# A nanobody against an Anaeromyxobacter thioredoxin family protein

An aspartate sits on a helix of this target, a thioredoxin family protein from an unclassified Anaeromyxobacter, putting a negative charge on a surface that also carries several leucines. The binder designed against it was a 115-residue nanobody (VHH).

Target: LPALGALAAAPAPTASGPALVELVSRSCPICRSMEPVVAEAERGCPGAHVRRRLVEEPEGAALARRHAVRGVPTFLVLDGAGRELRRLVGAQPVDALTDALQLATGRICDARPVKGREPARGG

Starting nanobody: EVQLVESGGGLVQAGESLRLSCAASGSISSDAVWGWYRQPPGKQREGVAAIASLDITIYAESVKGRFAISKANAKNTVYLQMNSLRPEDTAVYYCKVTQGASYYWGQGTQVTVSS

The predicted pose of the binder on its target:
């Protein structure tokens, strides 16, 4: 039964689809302020999670280098091959993270609640 | 300061098709996410379809196989082709664009599917 041989080939499973990765650093107040916003977005997209990676650690550093990330926090939506589908830089509203999680999961997240217009209001 | 204008709604019979358009009146980056949402009578707004960079598309289960989202970057326009329409598809359809820290909603277009 050759099914067991396939297990030996799976030690490099890419994410089972696009992933949302948040690059952060240990000393990043904006990154910490994003924690409740990320949690809210995850609640609106059951089963979806933001993968947090420190740029001071090997995996985070490699991602930052590969994607030319120049600041934190930076959110990357990656496909299963690690290609960048979308990037969000700096503090983000929950709506933007929800859209990113939709890409990461391949599912439409619930758009509720819709509270109003864009957060970057003119003057 | 992007403005979104939906068009293409109307009254149709069950089984027929409609194509919605959403045109943006401002600069939209190629990595923006466009989405269609709908609000059925007396219900909460719900997501229908989304399209992002590299033409990645996502659909609600209730519309998979019947609806198709597409975009024309040169026209700053996203489309929703709605085939095999059902009375349950009756709703106001809204376009949404997200880019960077900003997001924008259109004013909506009514789709009514009679049985």
């Amino acid at each position: 039964l050759p099914a067991l041989g396939a297990l030996a080939a799976a030690p490099a499973p890419t994410a089972s689809g696009p992933a949302l990765v948040e690059l952060v650093s240990r000393s990043c107040p904006i990154c910490r302020s994003m924690e409740p916003v990320v949690a809210e977005a995850e609640r609106g997209c059951p089963g979806a999670h933001v993968r947090r990676r420190l740029v001071e650690e090997p995996e985070g550093a490699a991602l930052a280098r590969r994607h030319a990330v120049r600041g934190v926090p930076t959110f990357l939506v990656l496909d299963g091959a690690g290609r960048e589908l979308r990037r969000l830089v700096g503090a983000q509203p929950v709506d933007a993270l929800t859209d990113a999680l939709q890409l990461a999961t391949g599912r439409i997240c619930d758009a509720r609640p819709v509270k109003g217009r864009e957060p970057a209001r003119g003057g | 300061e992007v403005q979104l204008v939906e068009s293409g709604g109307g009254l149709v019979q069950a089984g027929e098709s409609l194509r919605l358009s959403c045109a943006a009146s401002g600069s939209i980056s190629s990595d923006a996410v466009w989405g269609w949402y709908r609000q059925p009578p007396g219900k909460q707004r719900e997501g229908v379809a989304a399209i992002a960079s590299l033409d990645i598309t996502i659909y609600a289960e209730s519309v998979k196989g019947r609806f198709a989202i597409s975009k024309a970057n040169a026209k700053n326009t996203v489309y929703l082709q709605m085939n095999s329409l059902r009375p349950e598809d009756t709703a106001v359809y809204y376009c949404k664009v997200t880019q960077g820290a900003s997001y924008y909603w259109g004013q909506g277009t009514q789709v009514t599917v009679s049985s």

That aspartate is the target's D99. Numbering runs sequentially along each chain, without an antibody numbering scheme. All structures and binding effects here were computed rather than measured, so they may be mistaken. Each step made one mutation in the incumbent, meaning the best design so far. The starting nanobody had no reliably modelled position on the target.

## The CDR2 loop

The L54->F variant was predicted to keep the affinity of the starting design. This mutation replaced an aliphatic CDR2 side chain with an aromatic ring. Neither version settled into a credible complex, so there were no contacts to compare, and leucine stayed.

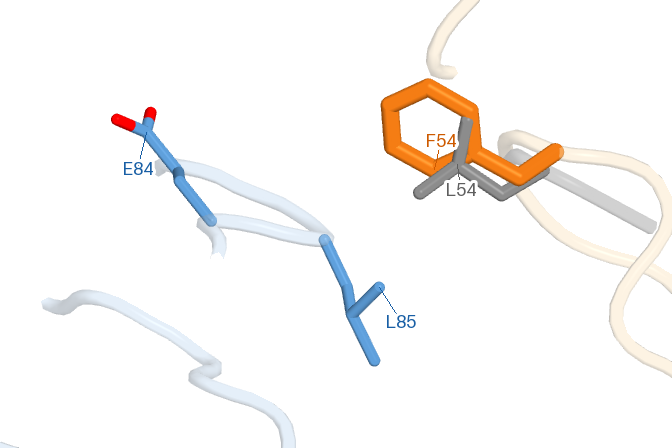
L54->F near target E84 and L85, with the old side chain in gray, the new one in orange and target residues in blue. The close-ups each come from a single predicted structure, whose polar contacts are dashed; the description keeps to bonds found in a majority of the models.

When I56->W was introduced into the incumbent, predicted binding was weakened. Tryptophan is much larger than isoleucine and may have been hard to accommodate in this part of CDR2. That remained a guess, because the placement was uncertain both before and after.

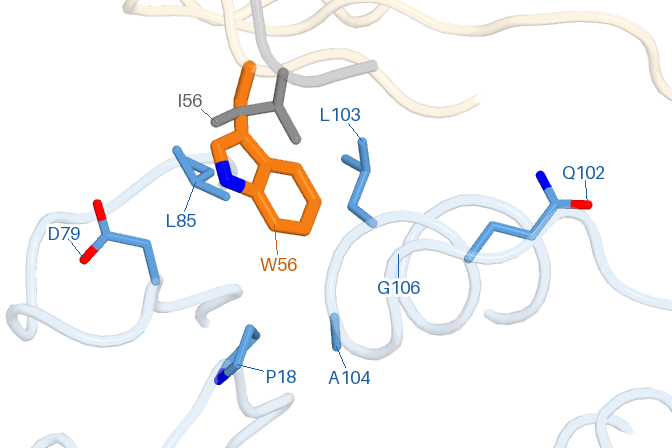
I56->W, with target residues including L85, Q102 and L103.

## CDR3 position 103

With Y103->H, modelled binding came out weaker than for the incumbent. Histidine kept a flat ring at this CDR3 position, though a smaller and more polar one. The nanobody still lacked a dependable placement, leaving no contacts to explain the loss.

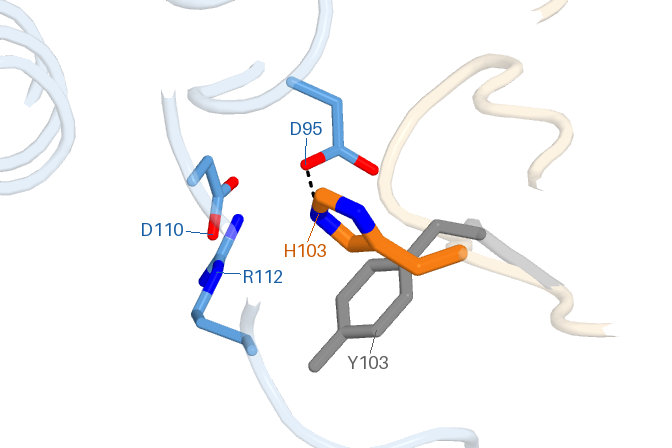
Y103->H, with the old binder laid onto the new pose and target D95, D110 and R112 drawn.

As a result of Y103->I, predicted affinity was gained. The tyrosine design had no settled binding mode, whereas this one did, with the binder's I103 resting against target P93, D95 and A96, where a loop runs into the helix. Proline and alanine offer small nonpolar surfaces, which plausibly suited a compact, branched hydrocarbon better than either ring. This variant became the incumbent.

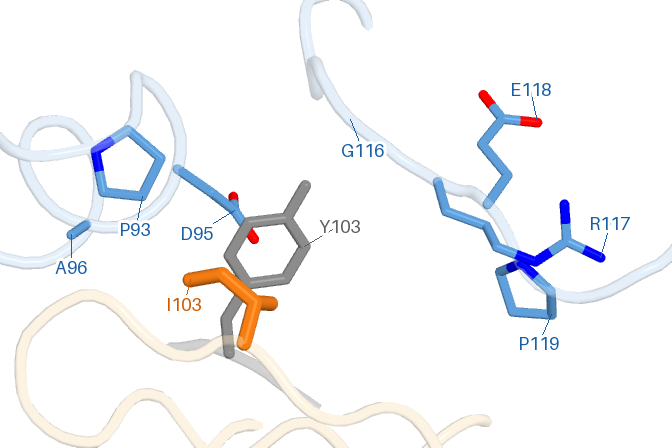
Y103->I, with target residues including P93, D95 and A96.

## CDR2 and CDR1 along the helix

The I58->L variant, set against the incumbent, was a stronger binder in the prediction. In CDR2, I58 had touched target Q102, L103, G106, R107 and I108, at the end of the helix and in the following loop. Leucine kept Q102, G106 and I108 but gave up L103 and R107. Elsewhere, the binder's Q44 picked up target P113, while its A60 came away from target I108.

The gain therefore did not come from touching more residues. Leucine branches farther from the backbone than isoleucine, and that shape may have let the nanobody seat more comfortably, though the contacts alone did not establish this. L58 was carried forward alongside I103.

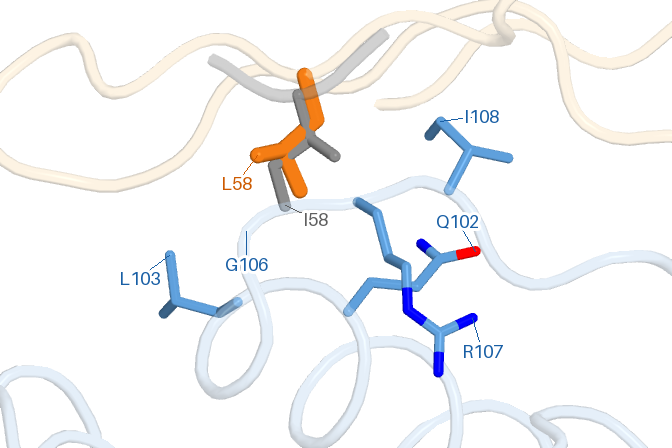
I58->L beside target Q102, L103, G106, R107 and I108.

The V33->P variant showed reduced binding in the model. The CDR1 valine had leaned on target R86 and D99, but proline only grazed D99, and the whole nanobody shifted. Binder S53 gained a hydrogen bond to target R86, while binder Q44 lost target P113. Proline restricts the backbone and has little reach, so it probably disturbed the loop while covering less of the target.

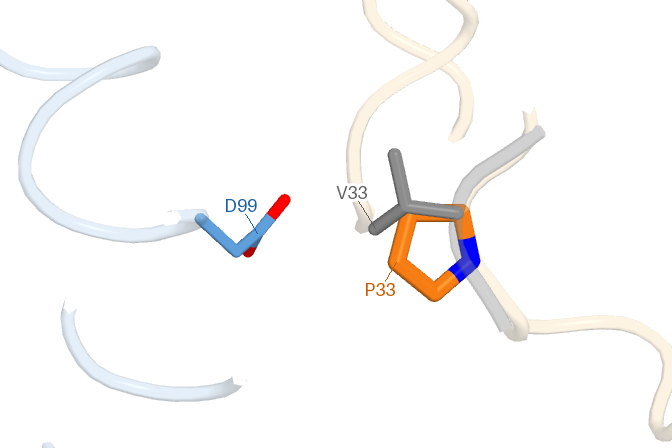
V33->P near target D99, with the old binder laid onto the new pose.

## The nonpolar contacts of CDR3 and CDR2

The I103->Y variant was predicted to lose a great deal of affinity. In the incumbent, the binder's I103 lay against target P93 and D95, and restoring tyrosine left no trustworthy complex. The favorable leucine at binder position 58 was thus not enough without it, supporting the idea that this spot preferred a compact aliphatic group.

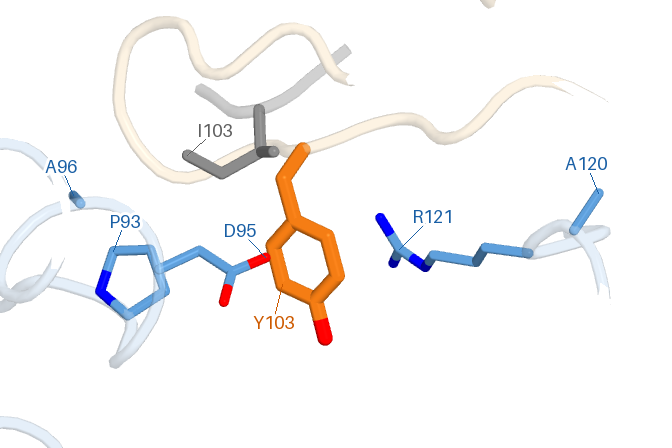
I103->Y, with target residues including P93, D95 and A96.

When I56->D was introduced, computed binding was sharply weakened. The binder's isoleucine had nestled against target L85, on a strand, and L103, on the helix. With aspartate, the nanobody no longer had a well-defined position. A carboxylate is costly to strip of water, and leucines offer it no compensating partner, which likely explained the drop. The earlier tryptophan result suggested that being hydrophobic was not sufficient here either, and that size mattered too.

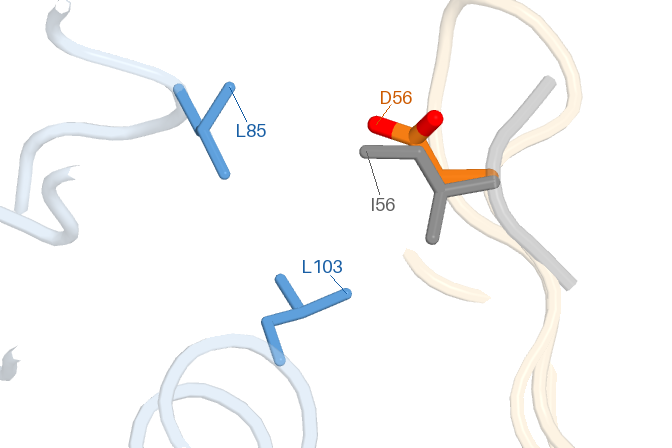
I56->D beside target L85 and L103.

## Around the strand at target L85 and R86

With S53->I, predicted binding came out weaker than for the incumbent. This CDR2 serine had made a hydrogen bond to the backbone of target L85. Isoleucine packed against the same residue, but its side chain cannot form hydrogen bonds. The added nonpolar contact apparently failed to repay the lost polar one.

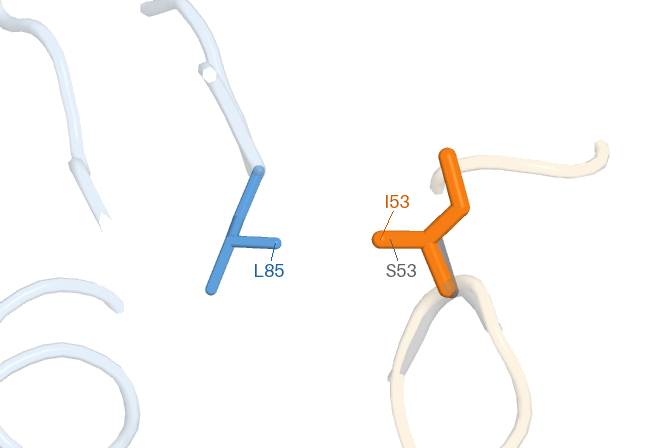
S53->I next to target L85.

As a result of Q99->L, modelled affinity was neither appreciably gained nor lost. The binder's Q99, in CDR3, had no persistent contact with the target, and leucine found none either. Changing the polarity of a side chain with no partner seemed to matter little, and glutamine stayed.

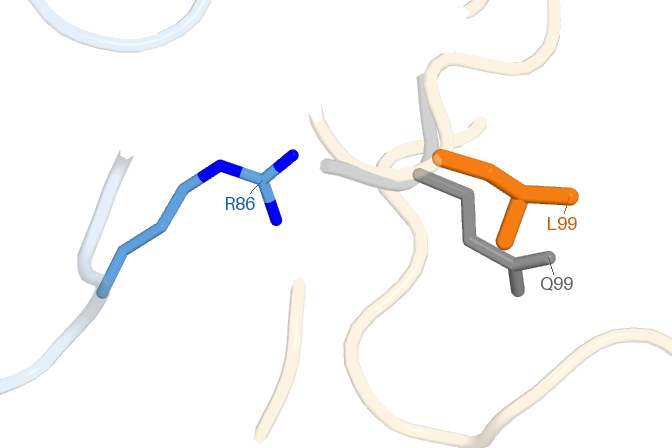
Q99->L, with target R86 drawn.

The S53->H variant, set against the incumbent, was predicted to be a roughly equivalent binder. Histidine preserved the hydrogen bond to the backbone of target L85 and also packed against that residue. Read alongside the isoleucine result, this suggested that the hydrogen bond was what counted at position 53, with extra packing adding little. Serine was retained.

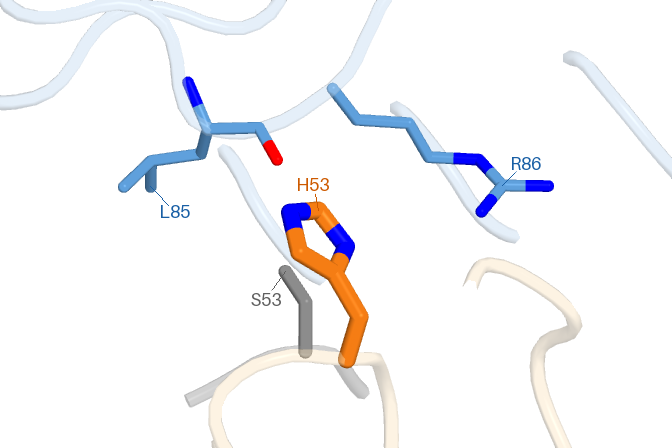
S53->H beside target L85 and R86.

## CDR1 facing target D99

The V33->Y variant showed greatly improved binding in the prediction. Valine had contacted target R86 and D99. Tyrosine gave up R86, still lay against D99 and added a hydrogen bond to target Q102, about a turn farther along the helix.

A tyrosine offers both a broad ring for packing and a hydroxyl at its far end. That combination probably suited this polar helix face, where the shorter valine and proline could offer no side-chain hydrogen bond. Y33 joined L58 and I103 in the incumbent.

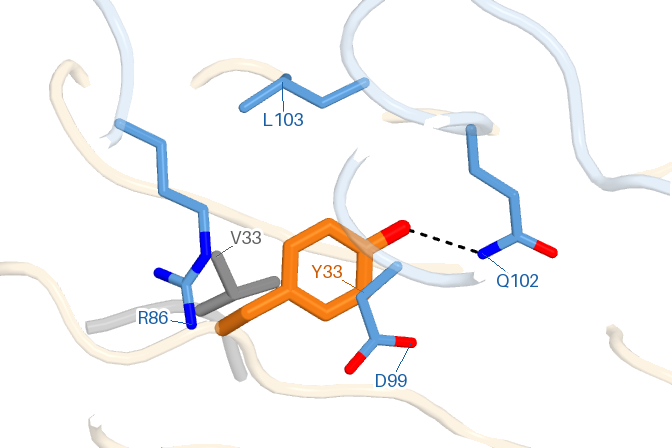
V33->Y among target R86, D99, Q102 and L103.

## Along the CDR3 loop

The Q99->P variant was predicted to lose affinity. The binder's glutamine now just brushed target R86, proline made no lasting contact, and binder I103 lost its contact with target A96. Since leucine had been tolerated here in an earlier incumbent, the likelier cause was proline's constraint on the CDR3 backbone rather than the missing amide.

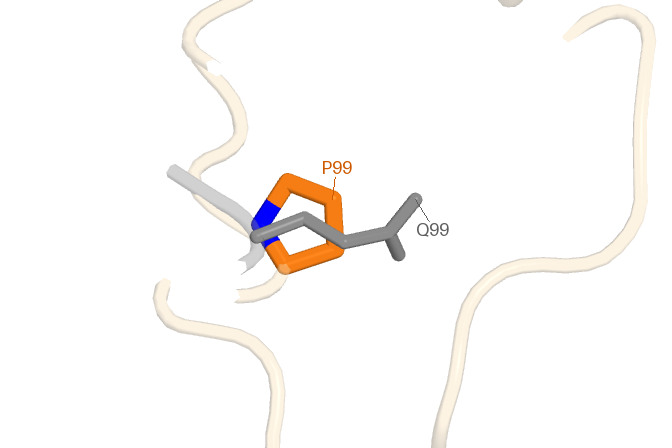
Q99->P, with no target residue close enough to be drawn.

When G100->D was introduced, computed binding was left essentially unchanged. The binder's glycine had only skimmed target L88, Q92 and A96, and aspartate held no stable contact. Unlike the aspartate at position 56, this one displaced no substantial packing and could presumably stay in water. It was not adopted.

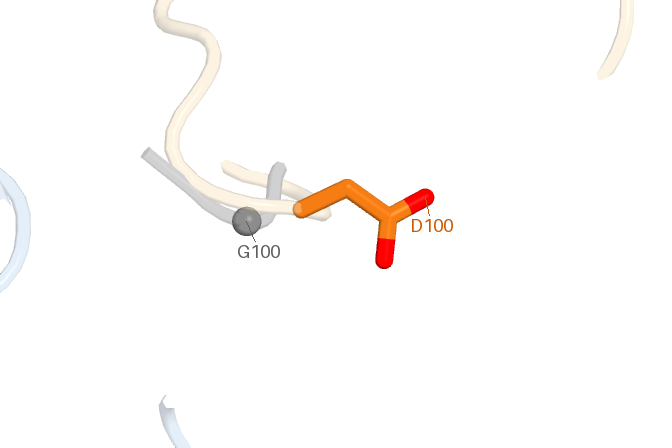
G100->D, with no target residue near enough to appear.

With I103->V, predicted binding came out about equal to the incumbent's. Isoleucine had covered target P93, D95 and A96, while the shorter valine kept only D95. A small branched side chain evidently sufficed in this background, so the preference over tyrosine and histidine may have owed more to shape than to any particular contact. Isoleucine remained.

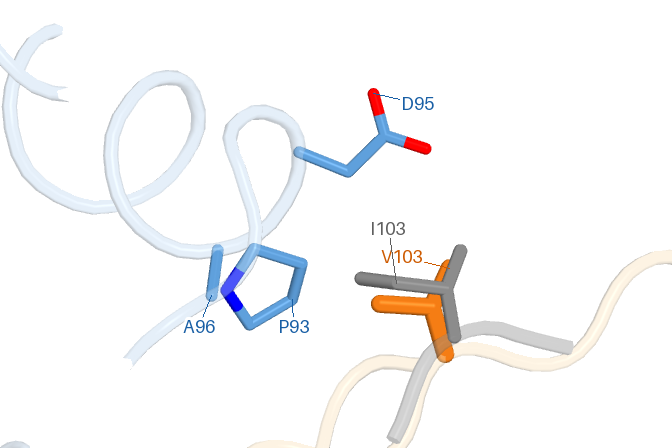
I103->V beside target P93, D95 and A96.

As a result of Y104->E, modelled affinity was neither noticeably gained nor lost. Neither side chain engaged the target consistently from this CDR3 position, and tyrosine was kept. Binder I103 again lost target A96, this time without a penalty, another sign that this contact was dispensable.

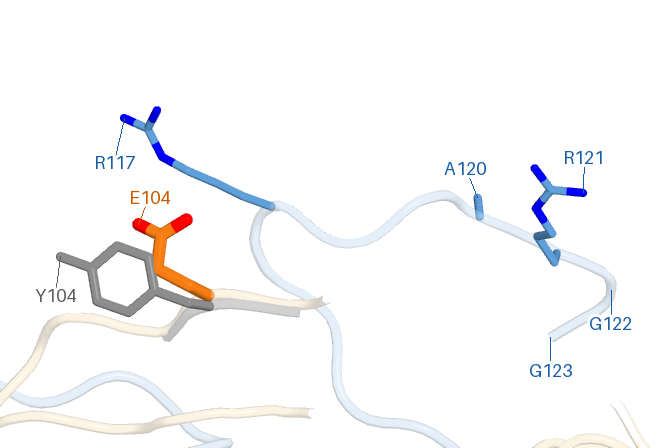
Y104->E, with target R117 and A120 through G123 drawn.

## The interface as a whole

The best design carried V33->Y + I58->L + Y103->I. It was predicted to bind far better than the starting nanobody, and its interface was modelled with confidence.

Final nanobody: EVQLVESGGGLVQAGESLRLSCAASGSISSDAYWGWYRQPPGKQREGVAAIASLDITLYAESVKGRFAISKANAKNTVYLQMNSLRPEDTAVYYCKVTQGASIYWGQGTQVTVSS

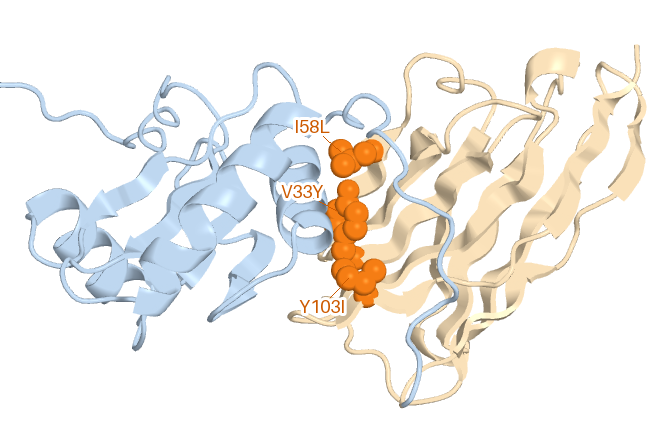
The whole final complex, with the target in pale blue, the binder in pale orange and the side chains that differ from the start as orange spheres.

In this model, target D99 was a hub. It formed a salt bridge with binder K96, made a hydrogen bond with T98 and supported the ring of Y33. Binder T98 also packed on target A96, and both D31 and T98 made backbone hydrogen bonds to target R86, while binder A52 rested on target L103. Binder positions 31, 52, 96 and 98 were never mutated, so their importance was inferred from structure alone.

The predictions favored a binder that met the helix with polar partners and flanked them with modest aliphatic side chains. That meant tyrosine at 33 to reach target Q102, isoleucine at 56 against target L85 and L103, leucine at 58 by target G106 and I108, and isoleucine or valine at 103 near target D95. Position 53 did best with a side chain able to hydrogen bond to the target's L85 backbone, either serine or histidine.

Binder positions 99, 100 and 104 each tolerated a substitution without gaining from it. The changes to avoid, according to the predictions, were proline at 33 or 99, aspartate or tryptophan at 56, a purely nonpolar replacement such as isoleucine at 53, and tyrosine or histidine at 103.